Replacements in a nanobody against a Nonomuraea TPR protein

Target, a tetratricopeptide repeat (TPR) protein from Nonomuraea, or possibly one domain of it: MNNLGLALREVRRFEEAIAAHEQATAIHREVGDRHAEGRALNNVGIALQQVWRFEEAIASHQQAATIFEAFGDHYSRDIALANLAEDRRLRDE

Starting nanobody: QVQLQESGGGLVQPGGSLRLSCAASGLISDRYATSWYRQAPGKERELVATTRSRSGSTQYADSVKGRFTISRDNAKNTVSLQMNSLKPEDTAVYYCNLEELVDGRLYDYWGQGTQVTVSS

Predicted complex (target, then binder):
């Protein structure tokens, strides 16, 4: 497998992870599990960052941080905010 | 695989004390937070206390401040919740939760829960 084929396979893996996390986010929202929704949004944001979808990553990390703040989970909020800052840094390079 | 083992629940009179313990194994990161949650019948699960692995910083729900103390033994990867001045309102199943940070992603693990009952 050449380097282009390896790179395309990696992008496909992240896109599949994005779809899985987005489905998990919707399920957690429907059942009212706010903390799980925040974690799924954080993790989908990381996957979006890996495929250079920075505006979507920023939005996902912001939503996660908002959820964690409202839940009172400052640890997870700080993680989501740090990931948000990294999204912005990478976008602006 | 992270595994959590809880202990220390039980029945206690109002005003009494209990100490919960949560031992963790299988961690692959040194960045994580360990929390205690509780859930009373018919209520949503609520965060009670958190401590962070690196900084050791703590956070408490307003309802338990001054009565509960979370502490860590890093050498044993064990987190304890000292619960003093217990009230009937503290009756709940208490869950140990660990959130592990791996490459920016959050993964959580839960204990099976331990019952705390505060009754005359």
């Amino acid at each position: 497998m050449n380097n282009l084929g390896l790179a395309l396979r990696e992008v496909r893996r992240f896109e599949e992870a994005i779809a899985a996390h987005e489905q998990a986010t919707a399920i957690h929202r429907e059942v009212g599990d706010r903390h799980a929704e925040g974690r799924a949004l954080n993790n989908v944001g990381i996957a979006l960052q890996q495929v250079w979808r920075f505006e979507e990553a920023i939005a996902s990390h912001q939503q996660a941080a908002t959820i964690f703040e409202a839940f009172g989970d400052h640890y997870s909020r700080d993680i989501a905010l740090a990931n948000l800052a990294e999204d912005r840094r990478l976008r602006d390079e | 695989q992270v595994q959590l083992q809880e202990s220390g629940g039980g029945l206690v009179q109002p005003g009494g004390s209990l100490r919960l313990s949560c031992a963790a194994s299988g961690l692959i990161s040194d960045r994580y937070a360990t929390s205690w949650y509780r859930q009373a019948p018919g209520k949503e699960r609520e965060l009670v206390a958190t401590t962070r692995s690196r900084s050791g910083s703590t956070q408490y729900a307003d309802s338990v401040k001054g009565r509960f103390t979370i502490s860590r033994d890093n050498a044993k990867n064990t987190v304890s919740l000292q619960m003093n001045s217990l009230k009937p309102e503290d009756t709940a199943v208490y869950y140990c939760n660990l959130e592990e940070l791996v490459d920016g992603r959050l993964y959580d693990y839960w204990g099976q829960g331990t019952q705390v009952t505060v009754s005359s």

The site is mostly helical, spanning the target's His35 to Ile46 and Phe68 to Asn83, with a loop at Gly72 and Asp73. The nanobody binds through its CDR loops and part of its framework. Numbering is sequential along each chain and follows no antibody scheme. All structures and changes in binding are computed, and none is measured. Each variant is made from the best design so far, the incumbent. Replaced residues belong to the binder, and the residues they touch to the target.

Variant 1. CDR3 receives serine in place of Glu99 and asparagine in place of Asp103. Glu99 hydrogen-bonds to the target's His35 and Ser76 but lies near the like-charged Asp73, while Asp103 grazes Ile46. Predicted affinity improves, and both replacements are kept. The Ser99 backbone bonds to Tyr75, Asn103 still grazes Ile46, and the binder's Tyr37 gains a hydrogen bond to His35. Relief of charge repulsion is a plausible cause, though neither replacement is tested alone.

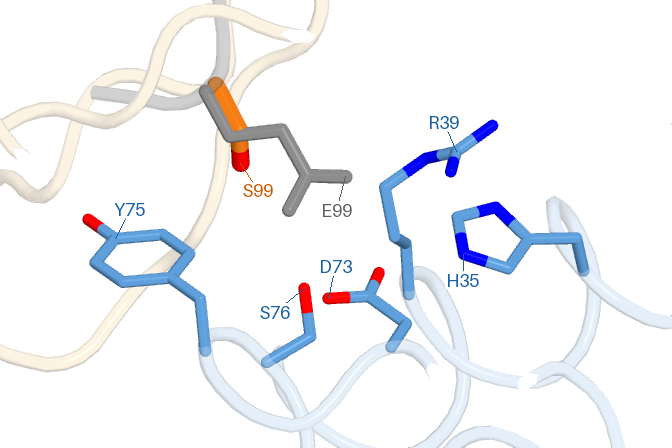
Serine in place of Glu99, with the old side chain gray, the new one orange and the target's His35, Arg39, Asp73, Tyr75 and Ser76 blue. In every panel, a dashed line is a polar contact in that particular model; the description keeps to bonds found in a majority of the models.

Variant 2. This has glycine in place of Ser99, whose backbone bonds to the target's Tyr75. Compared with the incumbent, it gives looser predicted binding and is dropped. The bond survives, so the contacts do not explain the loss. Glycine may leave the loop too flexible.

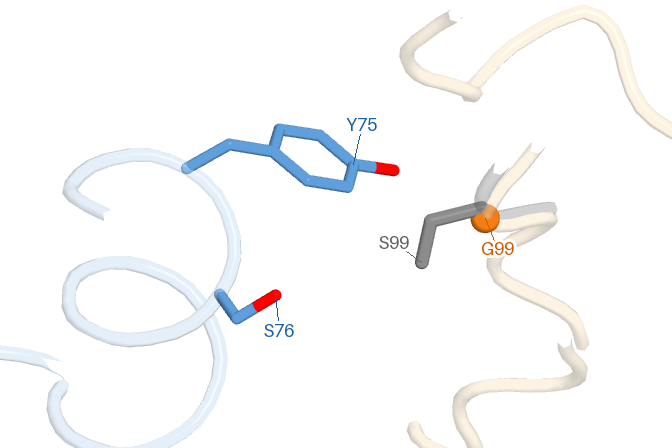
Glycine in place of Ser99, beside the target's Tyr75 and Ser76.

Variant 3. CDR1 receives tyrosine in place of Ala33, which rests against the target's Tyr75. The variant is predicted to perform far worse than the incumbent. No reliable complex emerges, probably because a ring cannot fit where a methyl group meets Tyr75.

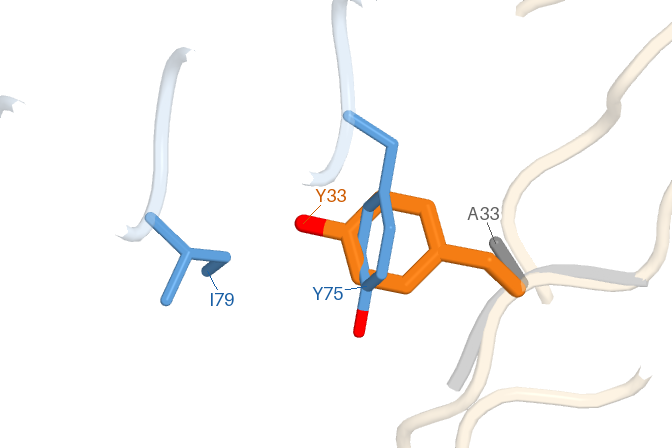
Tyrosine in place of Ala33, overlaid on the earlier pose, with the target's Tyr75 and Ile79.

Variant 4. This has isoleucine in place of Asn103, which brushes the target's Ile46, and tryptophan in place of Gly104, whose backbone bonds to Asn42 and Asn83. The computed verdict is strongly detrimental. The binder's placement becomes uncertain. Bulk at a closely held stretch of backbone may be responsible, but either replacement could contribute.

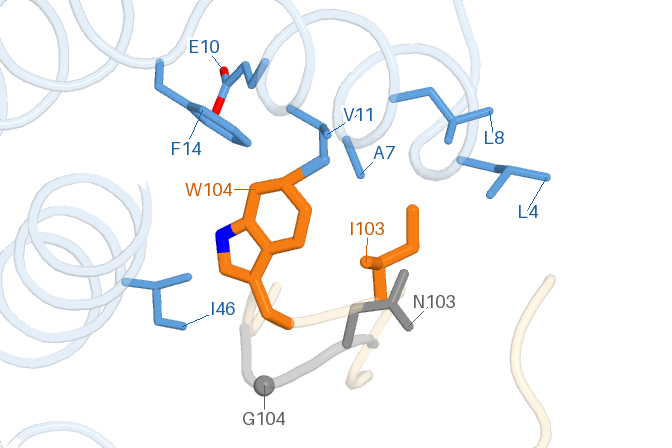
Isoleucine in place of Asn103 and tryptophan in place of Gly104, with the target's Leu4, Ala7, Leu8, Glu10, Val11, Phe14 and Ile46.

Variant 5. This has tyrosine in place of Gln59 in CDR2, and tryptophan in place of Ser99. Gln59 lies against and hydrogen-bonds to the target's His74, and the Ser99 backbone bonds to Tyr75. Predicted affinity worsens greatly. No dependable binding mode is found, and either rigid ring might crowd this part of the site.

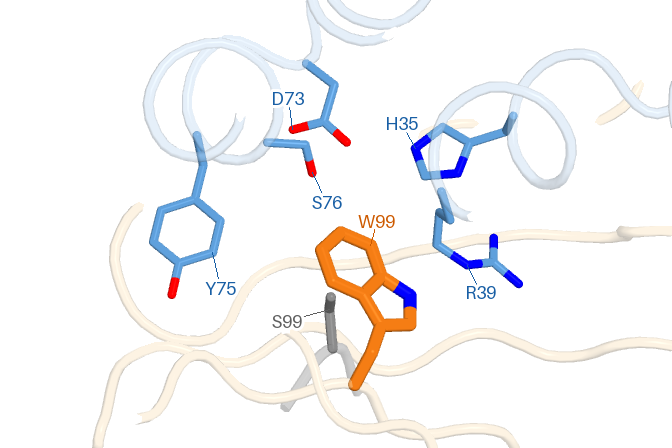
Tryptophan in place of Ser99, with the target's His35, Arg39, Asp73, Tyr75 and Ser76.

Variant 6. CDR3 receives serine in place of Leu101, which touches the target's Ile79, and tyrosine in place of Arg105, which lies on Asn43 and Ile46. The pair produces tighter predicted binding and is carried forward. Both new residues keep those contacts. The backbones of the binder's Ser101 and Arg31 now bond to Tyr75, its Arg52 bonds to the His74 backbone, and its Tyr37 settles against His35. A smaller residue at 101 may let the loop sit closer, and a ring may suit the nonpolar Ile46, but the credit cannot be divided.

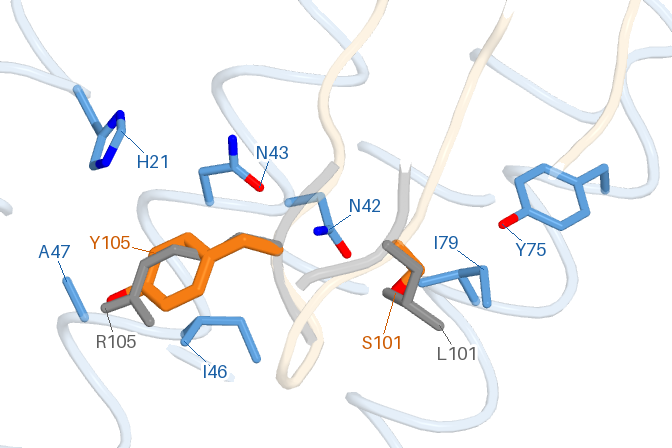
Serine in place of Leu101 and tyrosine in place of Arg105, with target residues including Asn43, Ile46, Tyr75 and Ile79.

Variant 7. This has isoleucine in place of Ala33 and phenylalanine in place of Arg52 in CDR2. Both old residues touch the target's Tyr75, and Arg52 also makes a salt bridge with Asp78 and bonds to the His74 backbone. Against the target, the variant is expected to fare far worse than the incumbent. Its position cannot be modelled reliably. Phenylalanine can supply neither polar interaction, and isoleucine may crowd Tyr75.

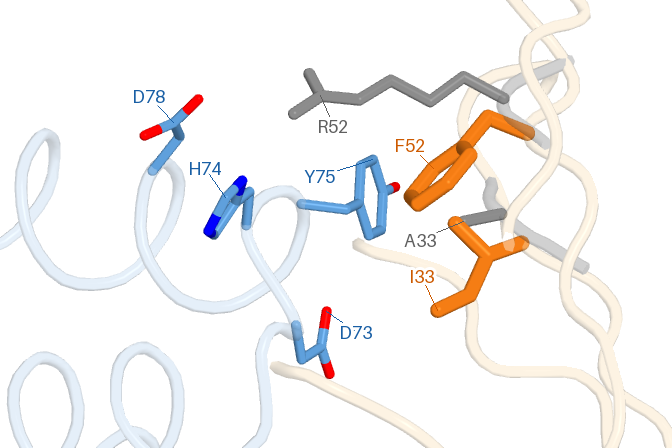
Isoleucine in place of Ala33 and phenylalanine in place of Arg52, with the target's Asp73, His74, Tyr75 and Asp78.

Variant 8. This has asparagine in place of Arg52, which engages the target's His74, Tyr75 and Asp78, and arginine in place of Tyr105, which covers Asn43 and Ile46. The change is computed to be detrimental. Asn52 only skims Tyr75, and the binder's Gln59 loses its bond to the Gly72 backbone. Arg105 keeps the packing and adds a hydrogen bond to Gln50. The lost salt bridge is a likely cost, although giving up the ring at 105 may also matter.

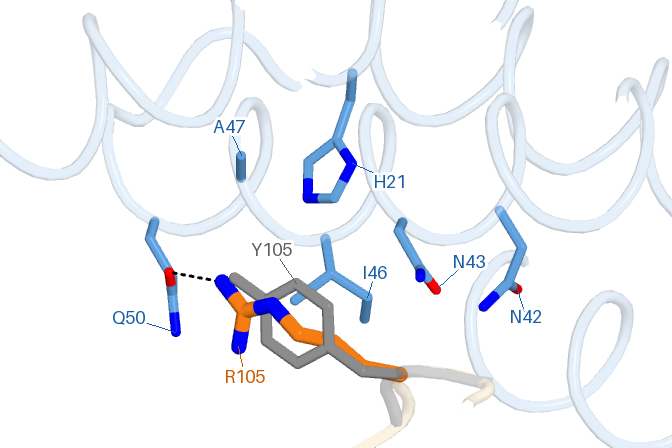
Arginine in place of Tyr105, with the target's His21, Asn42, Asn43, Ile46, Ala47 and Gln50.

Variant 9. This has arginine in place of Tyr32 in CDR1, and glycine in place of Leu106 in CDR3. Tyr32 grazes the target's Tyr75, while Leu106 nestles among Arg39, Asn42, Phe68, Ser76 and Ile79 and bonds through its backbone to Asn43. Predicted affinity falls sharply. Arg32 finds no stable partner, Gly106 merely brushes Ile46, and the binder shifts, losing contacts with Asp73 and His74. Removal of a hydrophobic anchor is the likelier cause.

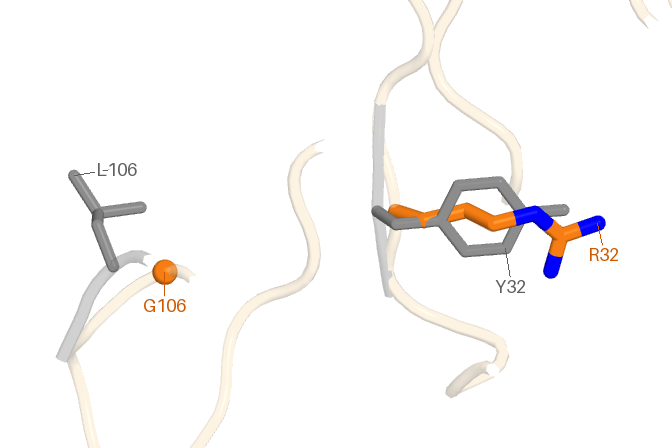
Arginine in place of Tyr32 and glycine in place of Leu106, with the old binder overlaid on the new pose and no target residue near enough to draw.

Variant 10. This has glycine in place of Ser99, now resting on the target's Tyr75, and leucine in place of Ser101, which touches Ile79 and bonds through its backbone to Tyr75. Modelled binding is looser than the incumbent's. Gly99 makes a backbone bond to Tyr75 and Leu101 still touches Ile79, but the binder's residues 101 and 31 lose their bonds to Tyr75. Glycine was already unfavorable alone, so leucine's share is unclear.

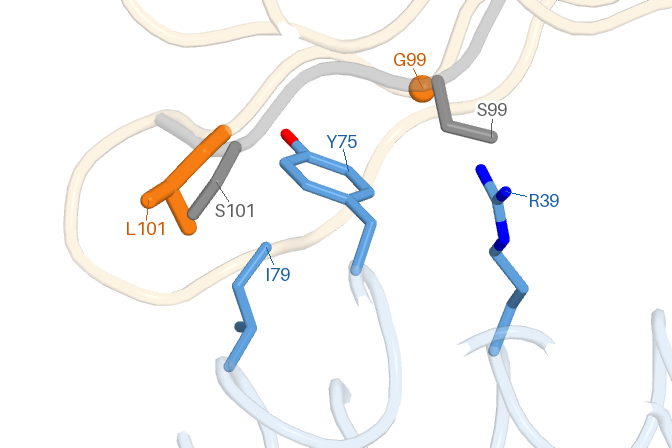
Glycine in place of Ser99 and leucine in place of Ser101, with the target's Arg39, Tyr75 and Ile79.

Variant 11. This has asparagine in place of Gly104, whose backbone bonds to the target's Asn42 and Asn83. The variant is predicted to perform far worse than the incumbent. Both bonds persist and packing on Ile46 and Asn83 is added, so the contacts offer no explanation. The loop may need a conformation or a close approach that glycine best allows.

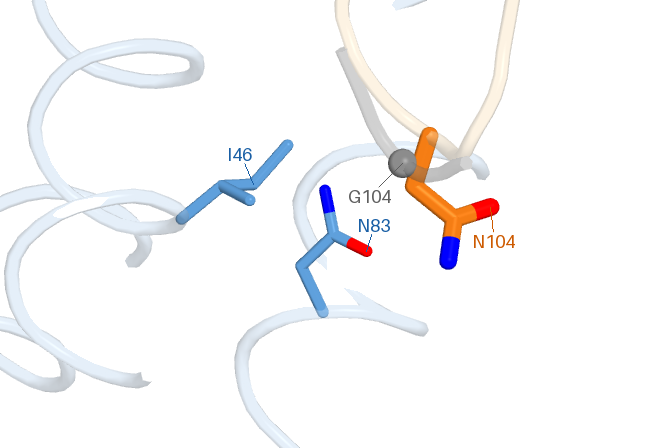
Asparagine in place of Gly104, beside the target's Ile46 and Asn83.

Variant 12. CDR3 receives methionine in place of Asp108, which lies against the target's Arg39 and forms a salt bridge with it. The computed verdict is beneficial, and this becomes the incumbent. Met108 packs against His35, Arg39 and Phe68. In the binder's framework, Tyr37 gains a bond to Asp73 and Leu47 meets Gly72, while Arg52 and Gln59 release the His74 backbone. Broader nonpolar packing appears to outweigh the salt bridge, whose charges water can also satisfy.

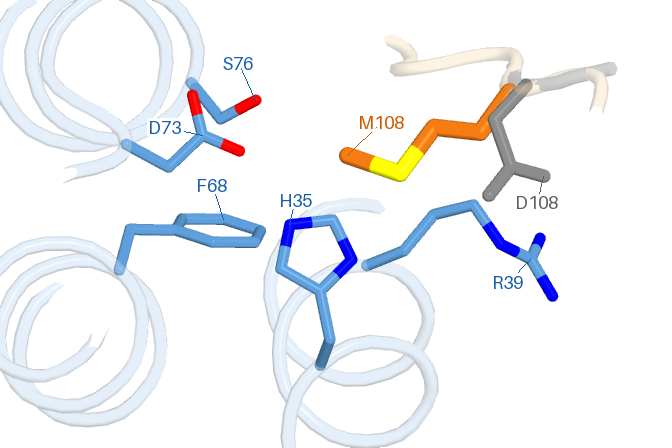
Methionine in place of Asp108, with the target's His35, Arg39, Phe68, Asp73 and Ser76.

Variant 13. This has tyrosine in place of Gln59, which bonds to the target's His74 and the Gly72 backbone, and glutamine in place of Met108, which packs against His35, Arg39 and Phe68. Predicted affinity worsens greatly, and no trustworthy complex forms. Tyrosine at 59 has twice accompanied this result, which suggests a poor fit, but a more polar residue at 108 may contribute.

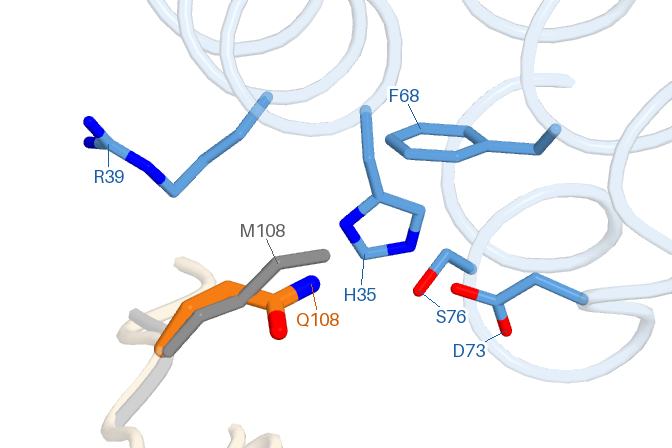
Glutamine in place of Met108, overlaid on the earlier pose, with the target's His35, Arg39, Phe68, Asp73 and Ser76.

Variant 14. This has leucine in place of Ser101, which engages the target's Tyr75 and Ile79, and aspartate in place of Met108, which touches His35, Arg39 and Phe68. These reversions give much looser predicted binding. The Arg39 salt bridge returns, as does the bond from the binder's Gln59 to the His74 backbone. However, residue 108 leaves His35 and Phe68, residues 99 and 101 lose contacts with Tyr75, and the framework's recent gains vanish. Together these losses probably explain the decline.

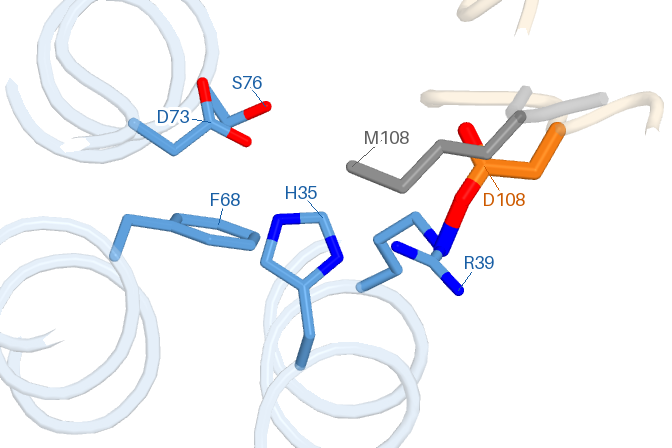
Aspartate in place of Met108, with the target's His35, Arg39, Phe68, Asp73 and Ser76.

Variant 15. This has asparagine in place of Ser101, which contacts the target's Tyr75 and Ile79, and phenylalanine in place of Tyr105, which lies on Asn43 and Ile46. The variant is expected to fare far worse than the incumbent. Both positions keep their packing, but the backbone bond to Tyr75 goes, the binder moves, and its Tyr37 parts from His35 and Asp73. Like leucine, asparagine may be too large at 101, though the missing hydroxyl at 105 could also matter.

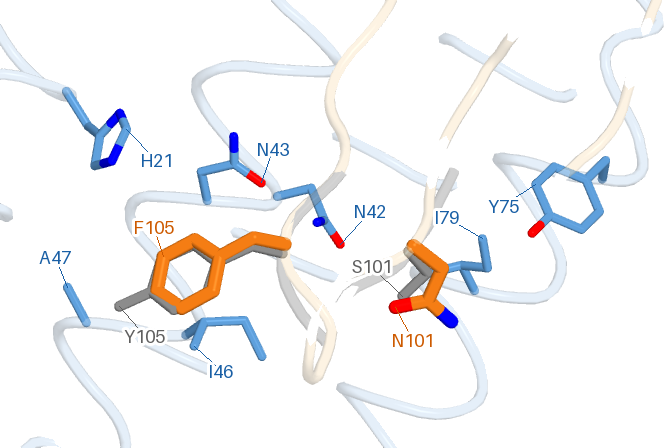
Asparagine in place of Ser101 and phenylalanine in place of Tyr105, with target residues including Asn43, Ile46, Tyr75 and Ile79.

Variant 16. This has arginine in place of Ser99, which rests on the target's Tyr75, and phenylalanine in place of Gly104, whose backbone bonds to Asn42 and Asn83. The change is computed to be strongly detrimental. Arg99 gains a salt bridge with Asp73 and a bond to Ser76, and Phe104 keeps its backbone bonds and touches Ile46. The binder's Tyr37, however, loses its bonds to His35 and Asp73. Arginine may displace it, and variant 11 suggests that losing Gly104 is costly in itself.

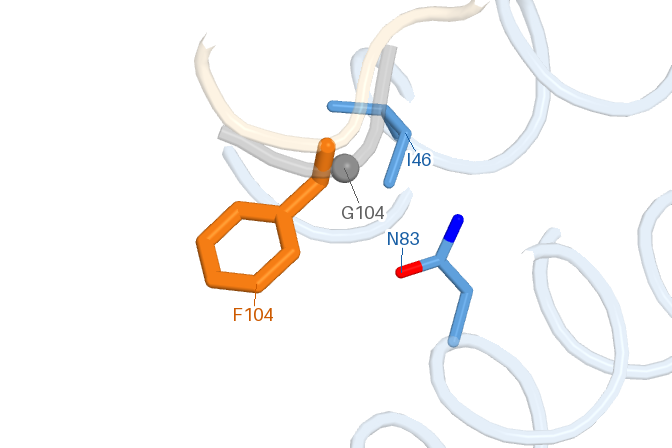
Phenylalanine in place of Gly104, beside the target's Ile46 and Asn83.

The best design is variant 12, which carries Ser99, Ser101, Asn103, Tyr105 and Met108. Its interface is modelled with confidence, and it is predicted to bind far better than the starting nanobody.

Final sequence: QVQLQESGGGLVQPGGSLRLSCAASGLISDRYATSWYRQAPGKERELVATTRSRSGSTQYADSVKGRFTISRDNAKNTVSLQMNSLKPEDTAVYYCNLSESVNGYLYMYWGQGTQVTVSS

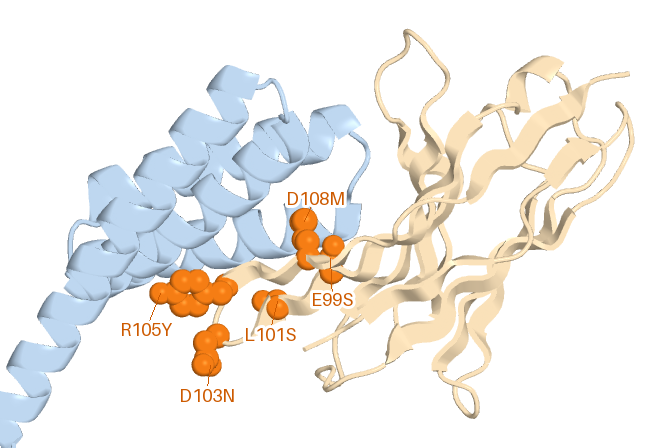
The final complex, with the target pale blue, the binder pale orange and side chains that differ from the start as orange spheres.

For this target, the predictions favor nonpolar packing from CDR3: Leu106 against the target's Phe68 and Ile79, Met108 against His35, Arg39 and Phe68, and the Tyr105 ring over Asn43 and Ile46. They favor small binder residues around the target's Tyr75, namely Ala33, Ser99 and Ser101, and glycine at 104 beside Asn42 and Asn83. Polar support comes from the binder's Arg52 to Asp78, Gln59 to Gly72 and His74, and Tyr37 to His35 and Asp73.

The clearest things to avoid, each computed singly, are tyrosine at 33, asparagine at 104, glycine at 99 and aspartate at 108. Paired replacements also argue, less firmly, against shrinking Leu106, removing Arg52, enlarging Gly104 further, and placing a ring at 59 or a large or charged residue at 99. An added contact or salt bridge does not by itself improve predicted binding here.